# Substitutions in an antibody Fv directed at an Olivibacter HMA domain-containing protein

## The starting interface

The starting design was an antibody Fv modelled across two helices and the adjoining loops of an HMA domain-containing protein from Olivibacter. All structures and binding effects described here were computed and are not laboratory observations.

Target sequence: METLKFKTSLDTTSALKVIDPLLKGIEGLKKWTVDFDSIYNLLIVEGVGLCASEIVHCLQFAGFKVVRLYEEG

Starting Fv, numbered sequentially along each chain: VH: QVQLVESGGGSVQPGRSLRLSCEASGFTLSDYSMHWVRQPPGKGLEWVSSIDAILGTTAYADSVKGRFTISRDNARNSLYLQMNSLRLEDTAFYYCAKTGGPYATVGARFDYWGQGTLVTVSS VL: QSVLTQPPSASGTPGQRVTISCSGSSSNFGDSHFYWYQQLPGTAPKLLIYRNNNRPSGVPDRFSGSRSGTSASLAISGLRSEDEADYYCAAYDFSLNAGTVFGTGTKVTVL

This is the structural model for those sequences.
Amino acid sequence: METLKFKTSLDTTSALKVIDPLLKGIEGLKKWTVDFDSIYNLLIVEGVGLCASEIVHCLQFAGFKVVRLYEEG
Amino acid sequence: QVQLVESGGGSVQPGRSLRLSCEASGFTLSDYSMHWVRQPPGKGLEWVSSIDAILGTTAYADSVKGRFTISRDNARNSLYLQMNSLRLEDTAFYYCAKTGGPYATVGARFDYWGQGTLVTVSS
Amino acid sequence: QSVLTQPPSASGTPGQRVTISCSGSSSNFGDSHFYWYQQLPGTAPKLLIYRNNNRPSGVPDRFSGSRSGTSASLAISGLRSEDEADYYCAAYDFSLNAGTVFGTGTKVTVL
């Protein structure tokens, strides 16, 4: 199980409705949340064998800004 | 039982058009991302075009952009490839392909393939 | 256009282990997953390996996949005459010309 974090332009609940089916279509993705209280509109994704580039590409196609955030590691 | 059957191939002169069809059975075509992949006789595989299940977004290889159009008809459970301004280098077997699950947008996972239909472009 | 490079051929005797490499540029493929396809003579391709190292139902466990960086490898252990085929890797290119890329292909011959 791995966790990926992204800075995004996801700043409304209607944006979450748009991305929900897109993220559900990503193989290995188990759950996701968005923290609107974060200055990043932080998207947190958990899953198995995740490809960050796929998640970025998917959200960009839907018209959202997204950048992967790396933790020290 | 998942089946994909391509049709519409044939011999045409350069500059002409063909429309390929791929009839799906055993699943609802519009629930899945669908793809066209071609293979010149005796050569390797080349991805041609995809249509996304969720957004309906289309993508094309650079070699066919502006000439080929992928589309689908939900009532007929069919995928199409409209090929305009055909060139000699478009000669190939054309396969349609399906992902194995309702995966949304991108990837190289093609779980089911049709038998292919031959397009020959020659003068 | 981006490329996934494979050796053009590989061979072995029955029972041997054969490996096929597949490599691409990190700028195009990054953390993309790798897929493998078998194409028997005169037939459509068949998915052998998905997401680097998973086998679909019905694919024997003598086929295995692995990944290191932007390089992938297919291994065929216990080589059989029916494994004589063309093998293609594939990955999604996430660069400016986004799309699926197939490898250059490897013909496996069983001696």

In CDR-H2, heavy Ile54, Leu55 and Thr57 covered a hydrophobic patch formed by target Pro21, Leu22, Phe61 and Ala62. Heavy Arg109 and light Arg51 formed salt bridges with target Glu27, which also touched heavy Tyr103 and light Tyr50. Light Asp31 and His33 hydrogen-bonded to the target stretch from Gly49 to Ser53, while heavy Val106 and light Tyr92 and Phe94 gathered around target His57. This design served as the first baseline, the best design so far against which each mutant was compared.

## CDR-L2 and CDR-H2

With light p.Arg51Val applied, predicted binding was maintained. Valine still touched target Glu27 but gave up the salt bridge and the hydrogen bonds to the backbone of target Val48 and Gly49. These polar contacts apparently added little net benefit. The baseline kept arginine.

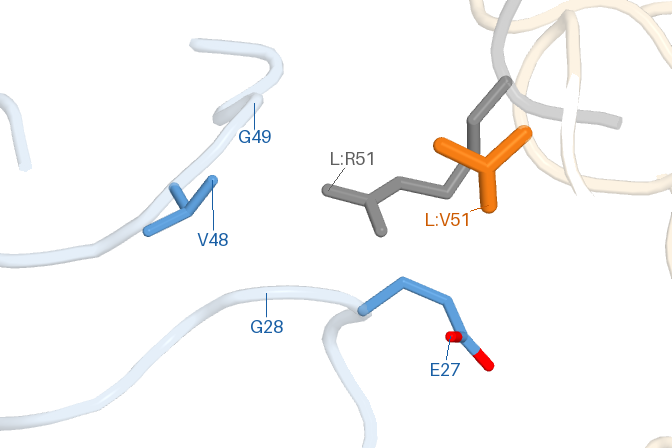
Light p.Arg51Val near target Glu27, Val48 and Gly49, with the old side chain gray, the new one orange and target residues blue. The close-ups each come from a single predicted structure, whose polar contacts are dashed; the text counts only contacts that most of the models share.

Mutant heavy p.Leu55Glu behaved in the model as a severely compromised binder. Leucine had rested against target Leu22, Phe61 and Ala62, whereas the mutant could not be placed reliably. The cost of burying a carboxylate against this nonpolar surface was a likely cause.

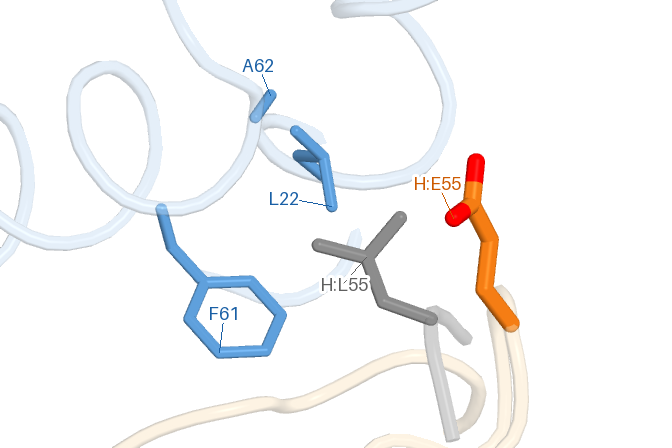
Heavy p.Leu55Glu near target Leu22, Phe61 and Ala62.

## CDR-L1, CDR-L3 and neighbouring positions

In terms of predicted binding, heavy p.Ile54Leu/p.Pro102Thr with light p.Asp31Val/p.Tyr50His was a large step backward. The original residues had met target Pro21 and Leu22, Gly25 (marginally), Cys51 to Ser53, and Glu27, respectively. No dependable complex emerged. Valine could not reproduce the aspartate's hydrogen bonds, but any of the four substitutions may have contributed.

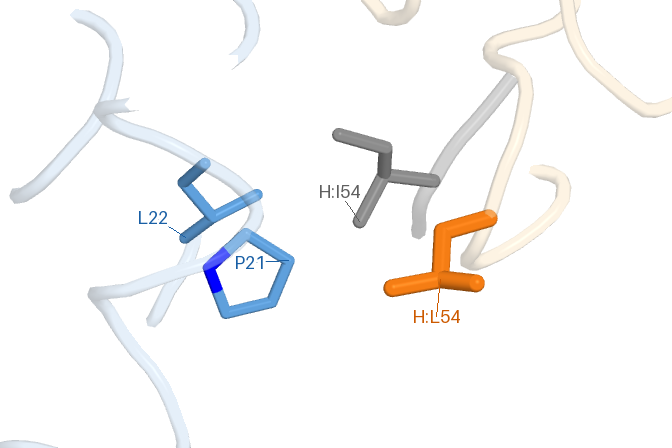
Heavy p.Ile54Leu overlaid on the baseline pose, near target Pro21 and Leu22.

With heavy p.Tyr103Asn and light p.Asp31His applied, computed binding was sharply reduced. The mutant lacked both the ring that had touched target Glu27 and the carboxylate that had engaged target Ala52 and Ser53. Its placement was uncertain, and the two effects could not be separated.

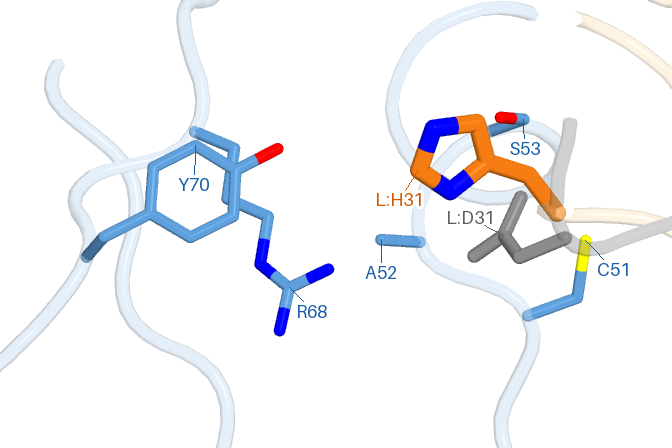
Light p.Asp31His overlaid on the baseline pose, near target Cys51, Ala52 and Ser53.

The single mutant light p.Asp31Phe was predicted to be a much poorer binder. Aspartate had touched target Cys51 and hydrogen-bonded to the Ser53 side chain and the backbone of Ala52 and Ser53. Those two target residues begin a helix, where exposed backbone amides suit a negatively charged acceptor. Phenylalanine cannot cap a helix this way, which plausibly explained why no clear binding mode was found.

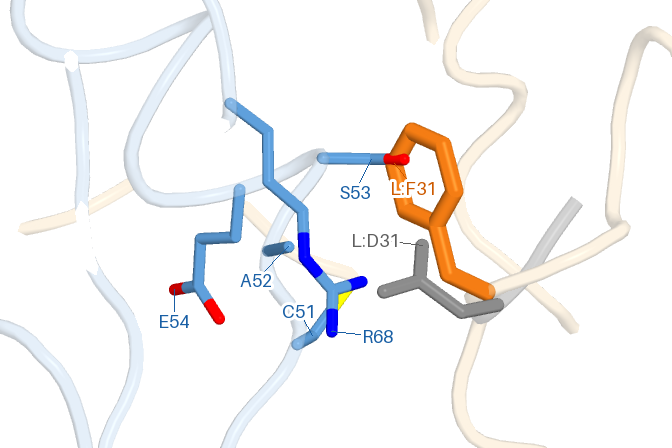
Light p.Asp31Phe overlaid on the baseline pose, near target Cys51 to Glu54.

For modelled binding, light p.Arg51Lys/p.Phe94Gln was a major setback. Arginine had engaged target Glu27, Val48 and Gly49, and the CDR-L3 phenylalanine had lain across target Cys51, Ser53, Glu54 and His57. The new contacts were unresolved. Because valine had been tolerated at light position 51, loss of the aromatic ring was the likelier cause, although it was not tested alone.

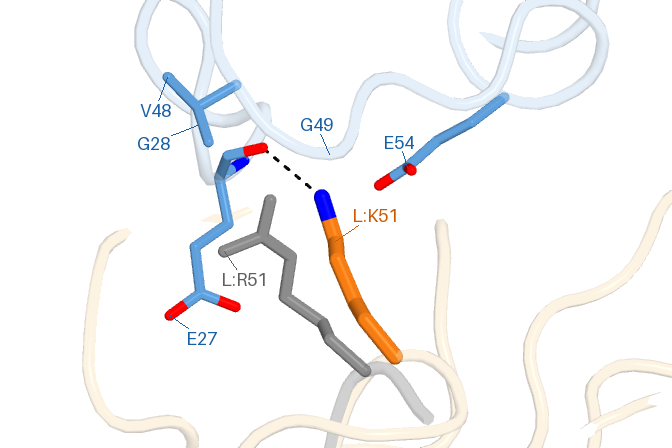
Light p.Arg51Lys near target Glu27, Val48 and Gly49.

With heavy p.Phe110Leu and light p.Tyr92Trp/p.Phe94Tyr/p.Gly99Arg applied, predicted binding fell steeply. Light Tyr92 and Phe94 had both contacted target His57, while heavy Phe110 and light Gly99 had made no persistent target contact. Bulkier CDR-L3 residues or altered packing within the Fv may have distorted the site, but there was no trustworthy pose to confirm this.

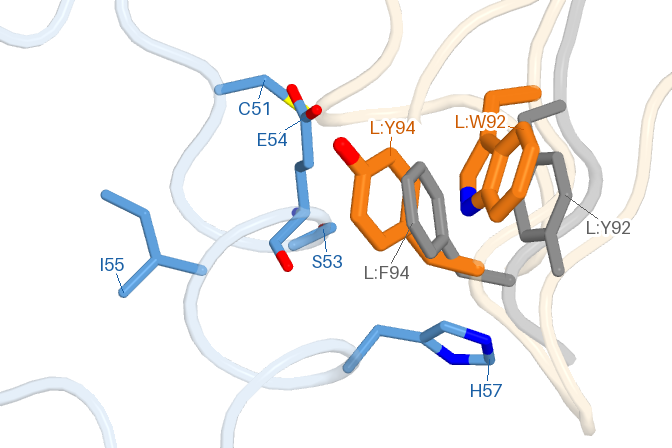
Light p.Tyr92Trp/p.Phe94Tyr overlaid on the baseline pose, near target Cys51, Ser53, Glu54 and His57.

The mutant combining heavy p.Pro102Ala with light p.Asp31Gln/p.His33Leu/p.Tyr50Phe was modelled as a far weaker binder. Besides altering residues beside target Gly25 and Glu27, it replaced the helix-capping aspartate and the histidine that had hydrogen-bonded to the target Gly49 backbone. Disruption of this CDR-L1 network offered one explanation for its poorly defined placement.

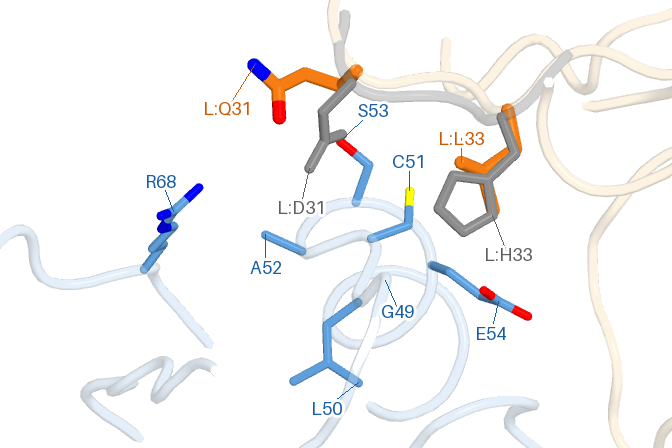
Light p.Asp31Gln/p.His33Leu near target Gly49 to Glu54.

## CDR-H3 and the light-chain contacts

In terms of predicted binding, heavy p.Gly101Phe was an improvement over the baseline. Glycine had made no lasting target contact, whereas phenylalanine lay against target Gly25, Ile26 and Glu27, where a helix gives way to a loop. The ring probably covered previously unused surface. This mutant became the baseline.

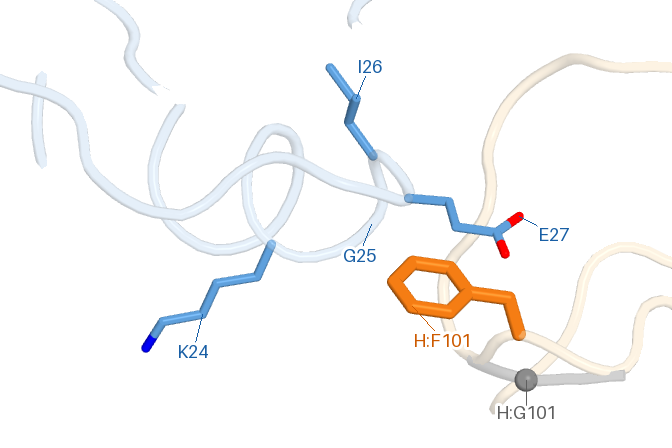
Heavy p.Gly101Phe near target Lys24 to Glu27.

With heavy p.Phe101Tyr/p.Tyr103Leu/p.Arg109Val and light p.Asp31Asn applied, expected binding was greatly reduced. Heavy Phe101 had covered target Gly25 to Glu27, while heavy Tyr103 had only grazed the target. The mutant, which had no reliable pose, lacked the heavy Arg109 salt bridge to target Glu27 and the charge of the helix cap. Either loss could have mattered.

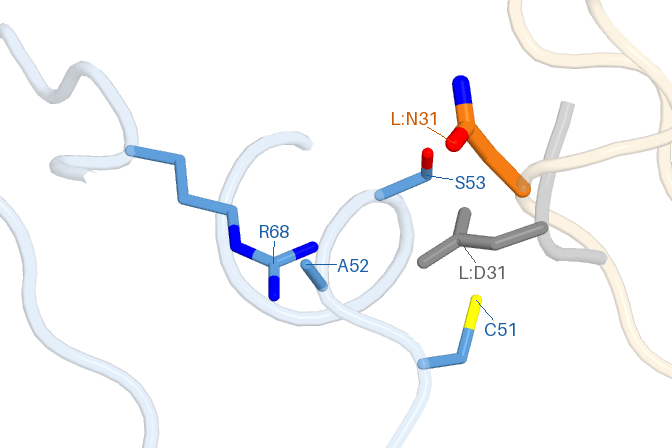
Light p.Asp31Asn overlaid on the baseline pose, near target Cys51, Ala52 and Ser53.

Mutant light p.Asp31Gln/p.Tyr92Leu behaved computationally as a badly compromised binder. Glutamine, longer than aspartate and neutral, was presumably a poorer partner for target Ala52 and Ser53, and the tyrosine ring beside target His57 was also gone. The new contacts could not be established.

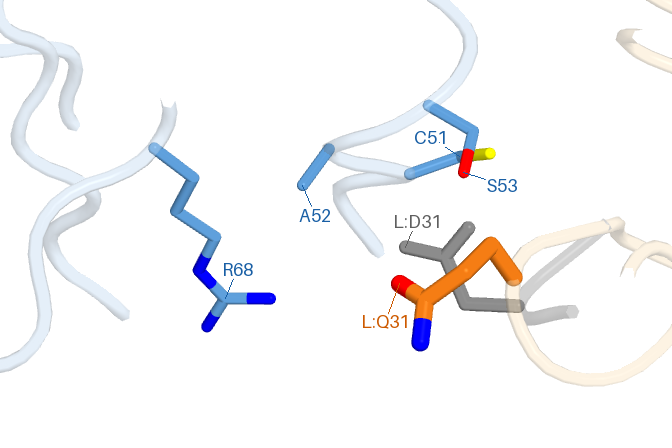
Light p.Asp31Gln overlaid on the baseline pose, near target Cys51, Ala52 and Ser53.

For predicted binding, heavy p.Thr99Leu/p.Ala108Met was a large improvement and was carried forward. Neither CDR-H3 position contacted the target consistently, before or after. Elsewhere, light Arg51 gained a hydrogen bond to the target Glu27 backbone, while heavy Leu55, heavy Val106 and light Asp31 lost their packing against target Phe61, His57 and Cys51, respectively. These shifts did not explain the gain. One or both larger side chains may have steadied the loop from within.

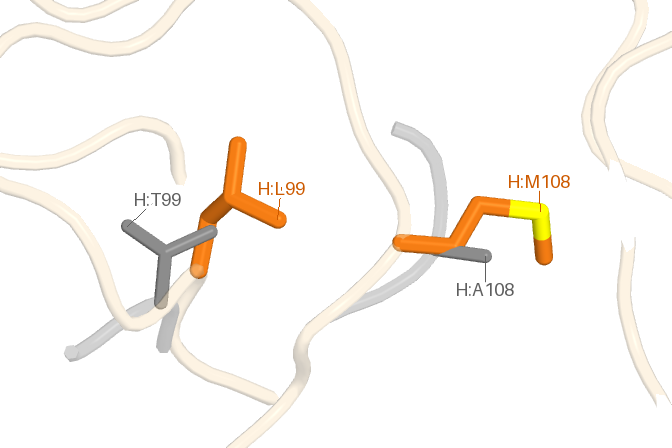
Heavy p.Thr99Leu/p.Ala108Met, with no target residue close enough to be drawn.

## The hydrophobic patch, the His57 helix and the Glu27 loop

With heavy p.Thr105Ile and light p.Asn97Gln applied, modelled binding was essentially unchanged. Threonine had only brushed target Cys58, whereas isoleucine fitted against target Leu22, Cys58 and Phe61. Heavy Leu55 and Val106 recovered their lost contacts, and light position 97 stayed peripheral. The added packing brought no evident benefit, so the baseline was retained.

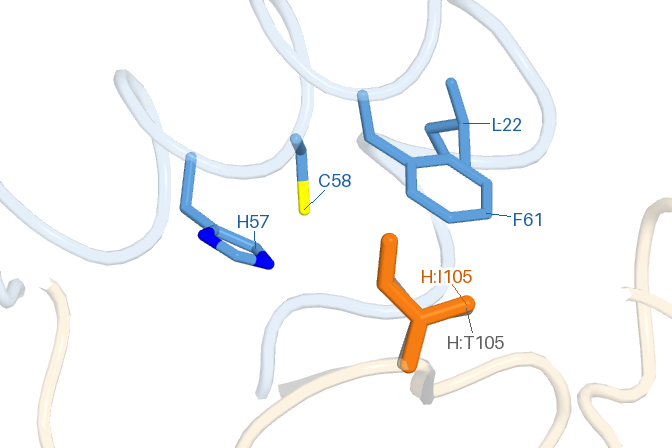
Heavy p.Thr105Ile near target Leu22, His57, Cys58 and Phe61.

Mutant heavy p.Phe101Leu was predicted to bind about as well as the baseline. Leucine reached target Gly25 and Glu27 but not Ile26. Heavy Ala104 and light Tyr50 gained packing in the same region, and light Tyr92 lost a hydrogen bond to target His57. An aromatic ring thus seemed unnecessary here, although phenylalanine was kept.

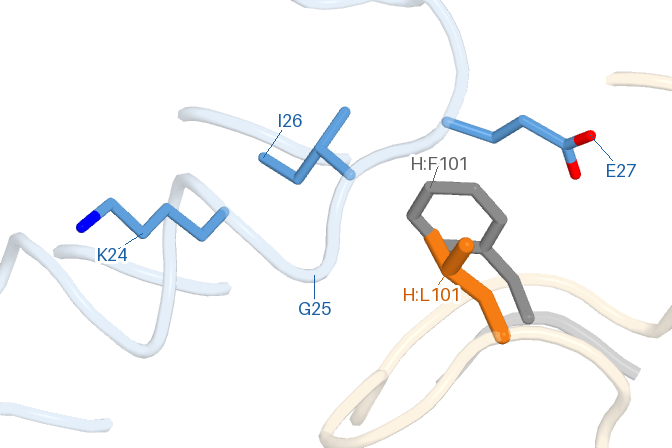
Heavy p.Phe101Leu near target Lys24 to Glu27.

In terms of computed binding, heavy p.Leu55Met/p.Thr105Ile with light p.Tyr92Asn/p.Asn97Gln was an improvement and became the baseline. Methionine reached target Phe61, which leucine no longer held, and isoleucine contacted target Leu22, His57, Cys58 and Phe61. Light Asn92 gave up the tyrosine's contacts with target His57, against which heavy Val106 and light Ala98 now rested, and light Phe94 lost target Cys51. Since heavy Ile105 and light Gln97 had been neutral together, the gain probably required heavy Met55, light Asn92 or both.

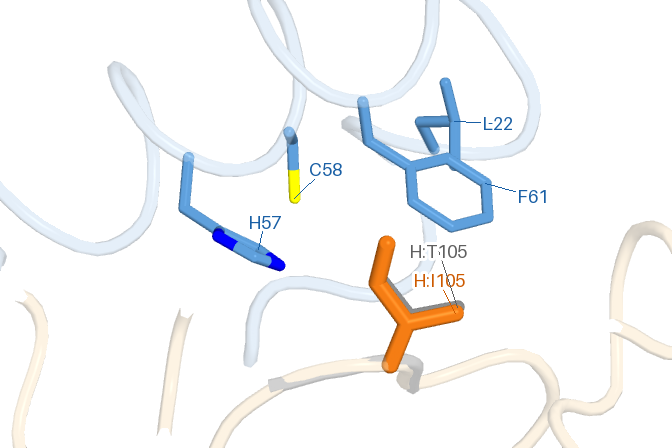
Heavy p.Thr105Ile among target Leu22, His57, Cys58 and Phe61.

With heavy p.Ala104Tyr applied, predicted binding was reduced. Alanine had only skimmed target Gly25. Tyrosine pressed against target Gly25 and Glu27, but heavy Phe101 lost its own contact with that glycine, suggesting that the two rings competed for one surface. Alanine was retained.

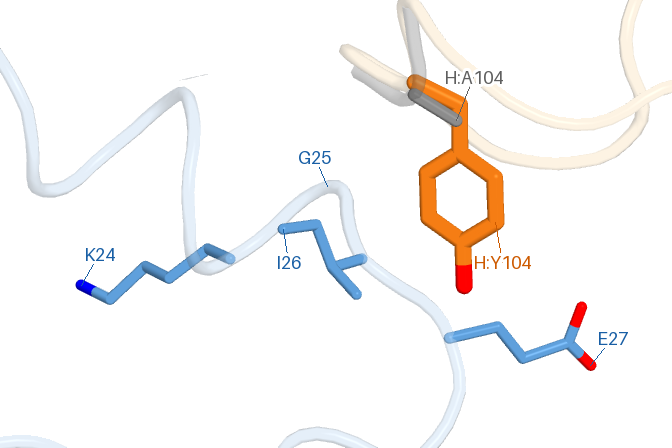
Heavy p.Ala104Tyr near target Lys24 to Glu27.

The mutant pairing heavy p.Phe101Val with light p.Phe94Tyr was modelled as a binder equivalent to the baseline and was not adopted. Valine preserved contact with target Gly25 and Glu27, and tyrosine with target Ser53, Glu54 and His57. Heavy Asp52 and light Asp31 gained packing against target Phe61 and Cys51, respectively, light His33 hydrogen-bonded to target Glu54, and light Tyr50 lost target Glu27. Both replacements appeared to fill their predecessors' roles.

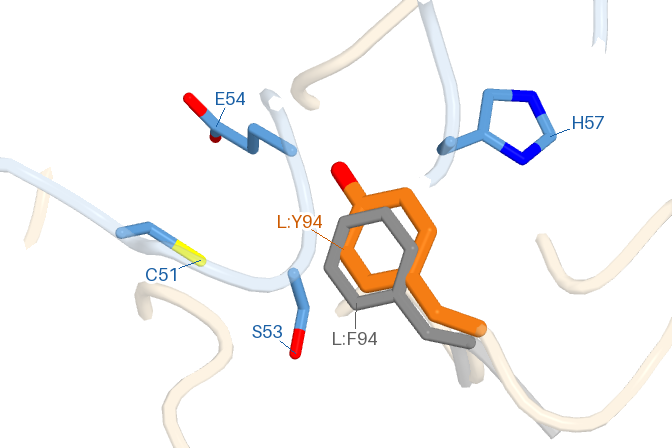
Light p.Phe94Tyr near target Cys51, Ser53, Glu54 and His57.

## The interface as a whole

The best design carried heavy p.Leu55Met/p.Thr99Leu/p.Gly101Phe/p.Thr105Ile/p.Ala108Met and light p.Tyr92Asn/p.Asn97Gln. It was predicted to bind far better than the starting Fv, with a confidently modelled interface.

Final sequence: VH: QVQLVESGGGSVQPGRSLRLSCEASGFTLSDYSMHWVRQPPGKGLEWVSSIDAIMGTTAYADSVKGRFTISRDNARNSLYLQMNSLRLEDTAFYYCAKLGFPYAIVGMRFDYWGQGTLVTVSS VL: QSVLTQPPSASGTPGQRVTISCSGSSSNFGDSHFYWYQQLPGTAPKLLIYRNNNRPSGVPDRFSGSRSGTSASLAISGLRSEDEADYYCAANDFSLQAGTVFGTGTKVTVL

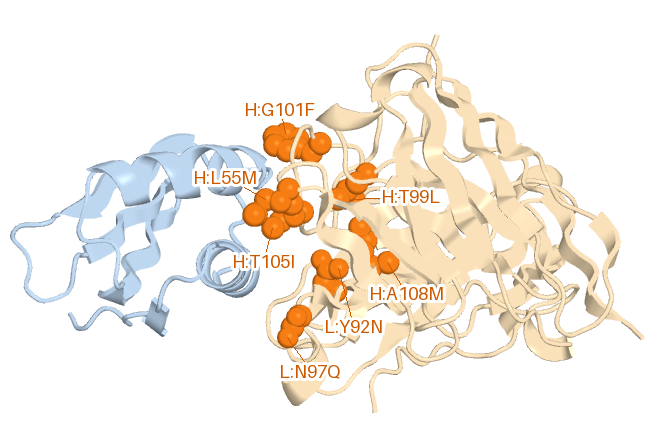
The final complex, with the target pale blue, the binder pale orange and side chains that differ from the start as orange spheres.

The predictions favored a polar anchor combined with nonpolar packing. Light Asp31 capped the helix at target Ala52 and Ser53, beside the backbone hydrogen bond from light His33. Every mutant lacking that aspartate fared far worse, although only phenylalanine was tested alone. Light position 94 appeared to need an aromatic ring against the same helix. Heavy Ile54, Met55, Thr57, Ile105 and Val106 covered target Leu22, His57, Cys58 and Phe61, while heavy Arg109 supplied a positive partner for target Glu27.

The predictions also favored a hydrophobic side chain at heavy position 101, where phenylalanine, leucine and, in a double mutant, valine performed similarly, and the heavy Leu99 and Met108 pair away from the target surface. They disfavored replacing light Asp31, placing an acidic residue at heavy position 55, and crowding heavy Phe101 with a bulky ring at heavy position 104.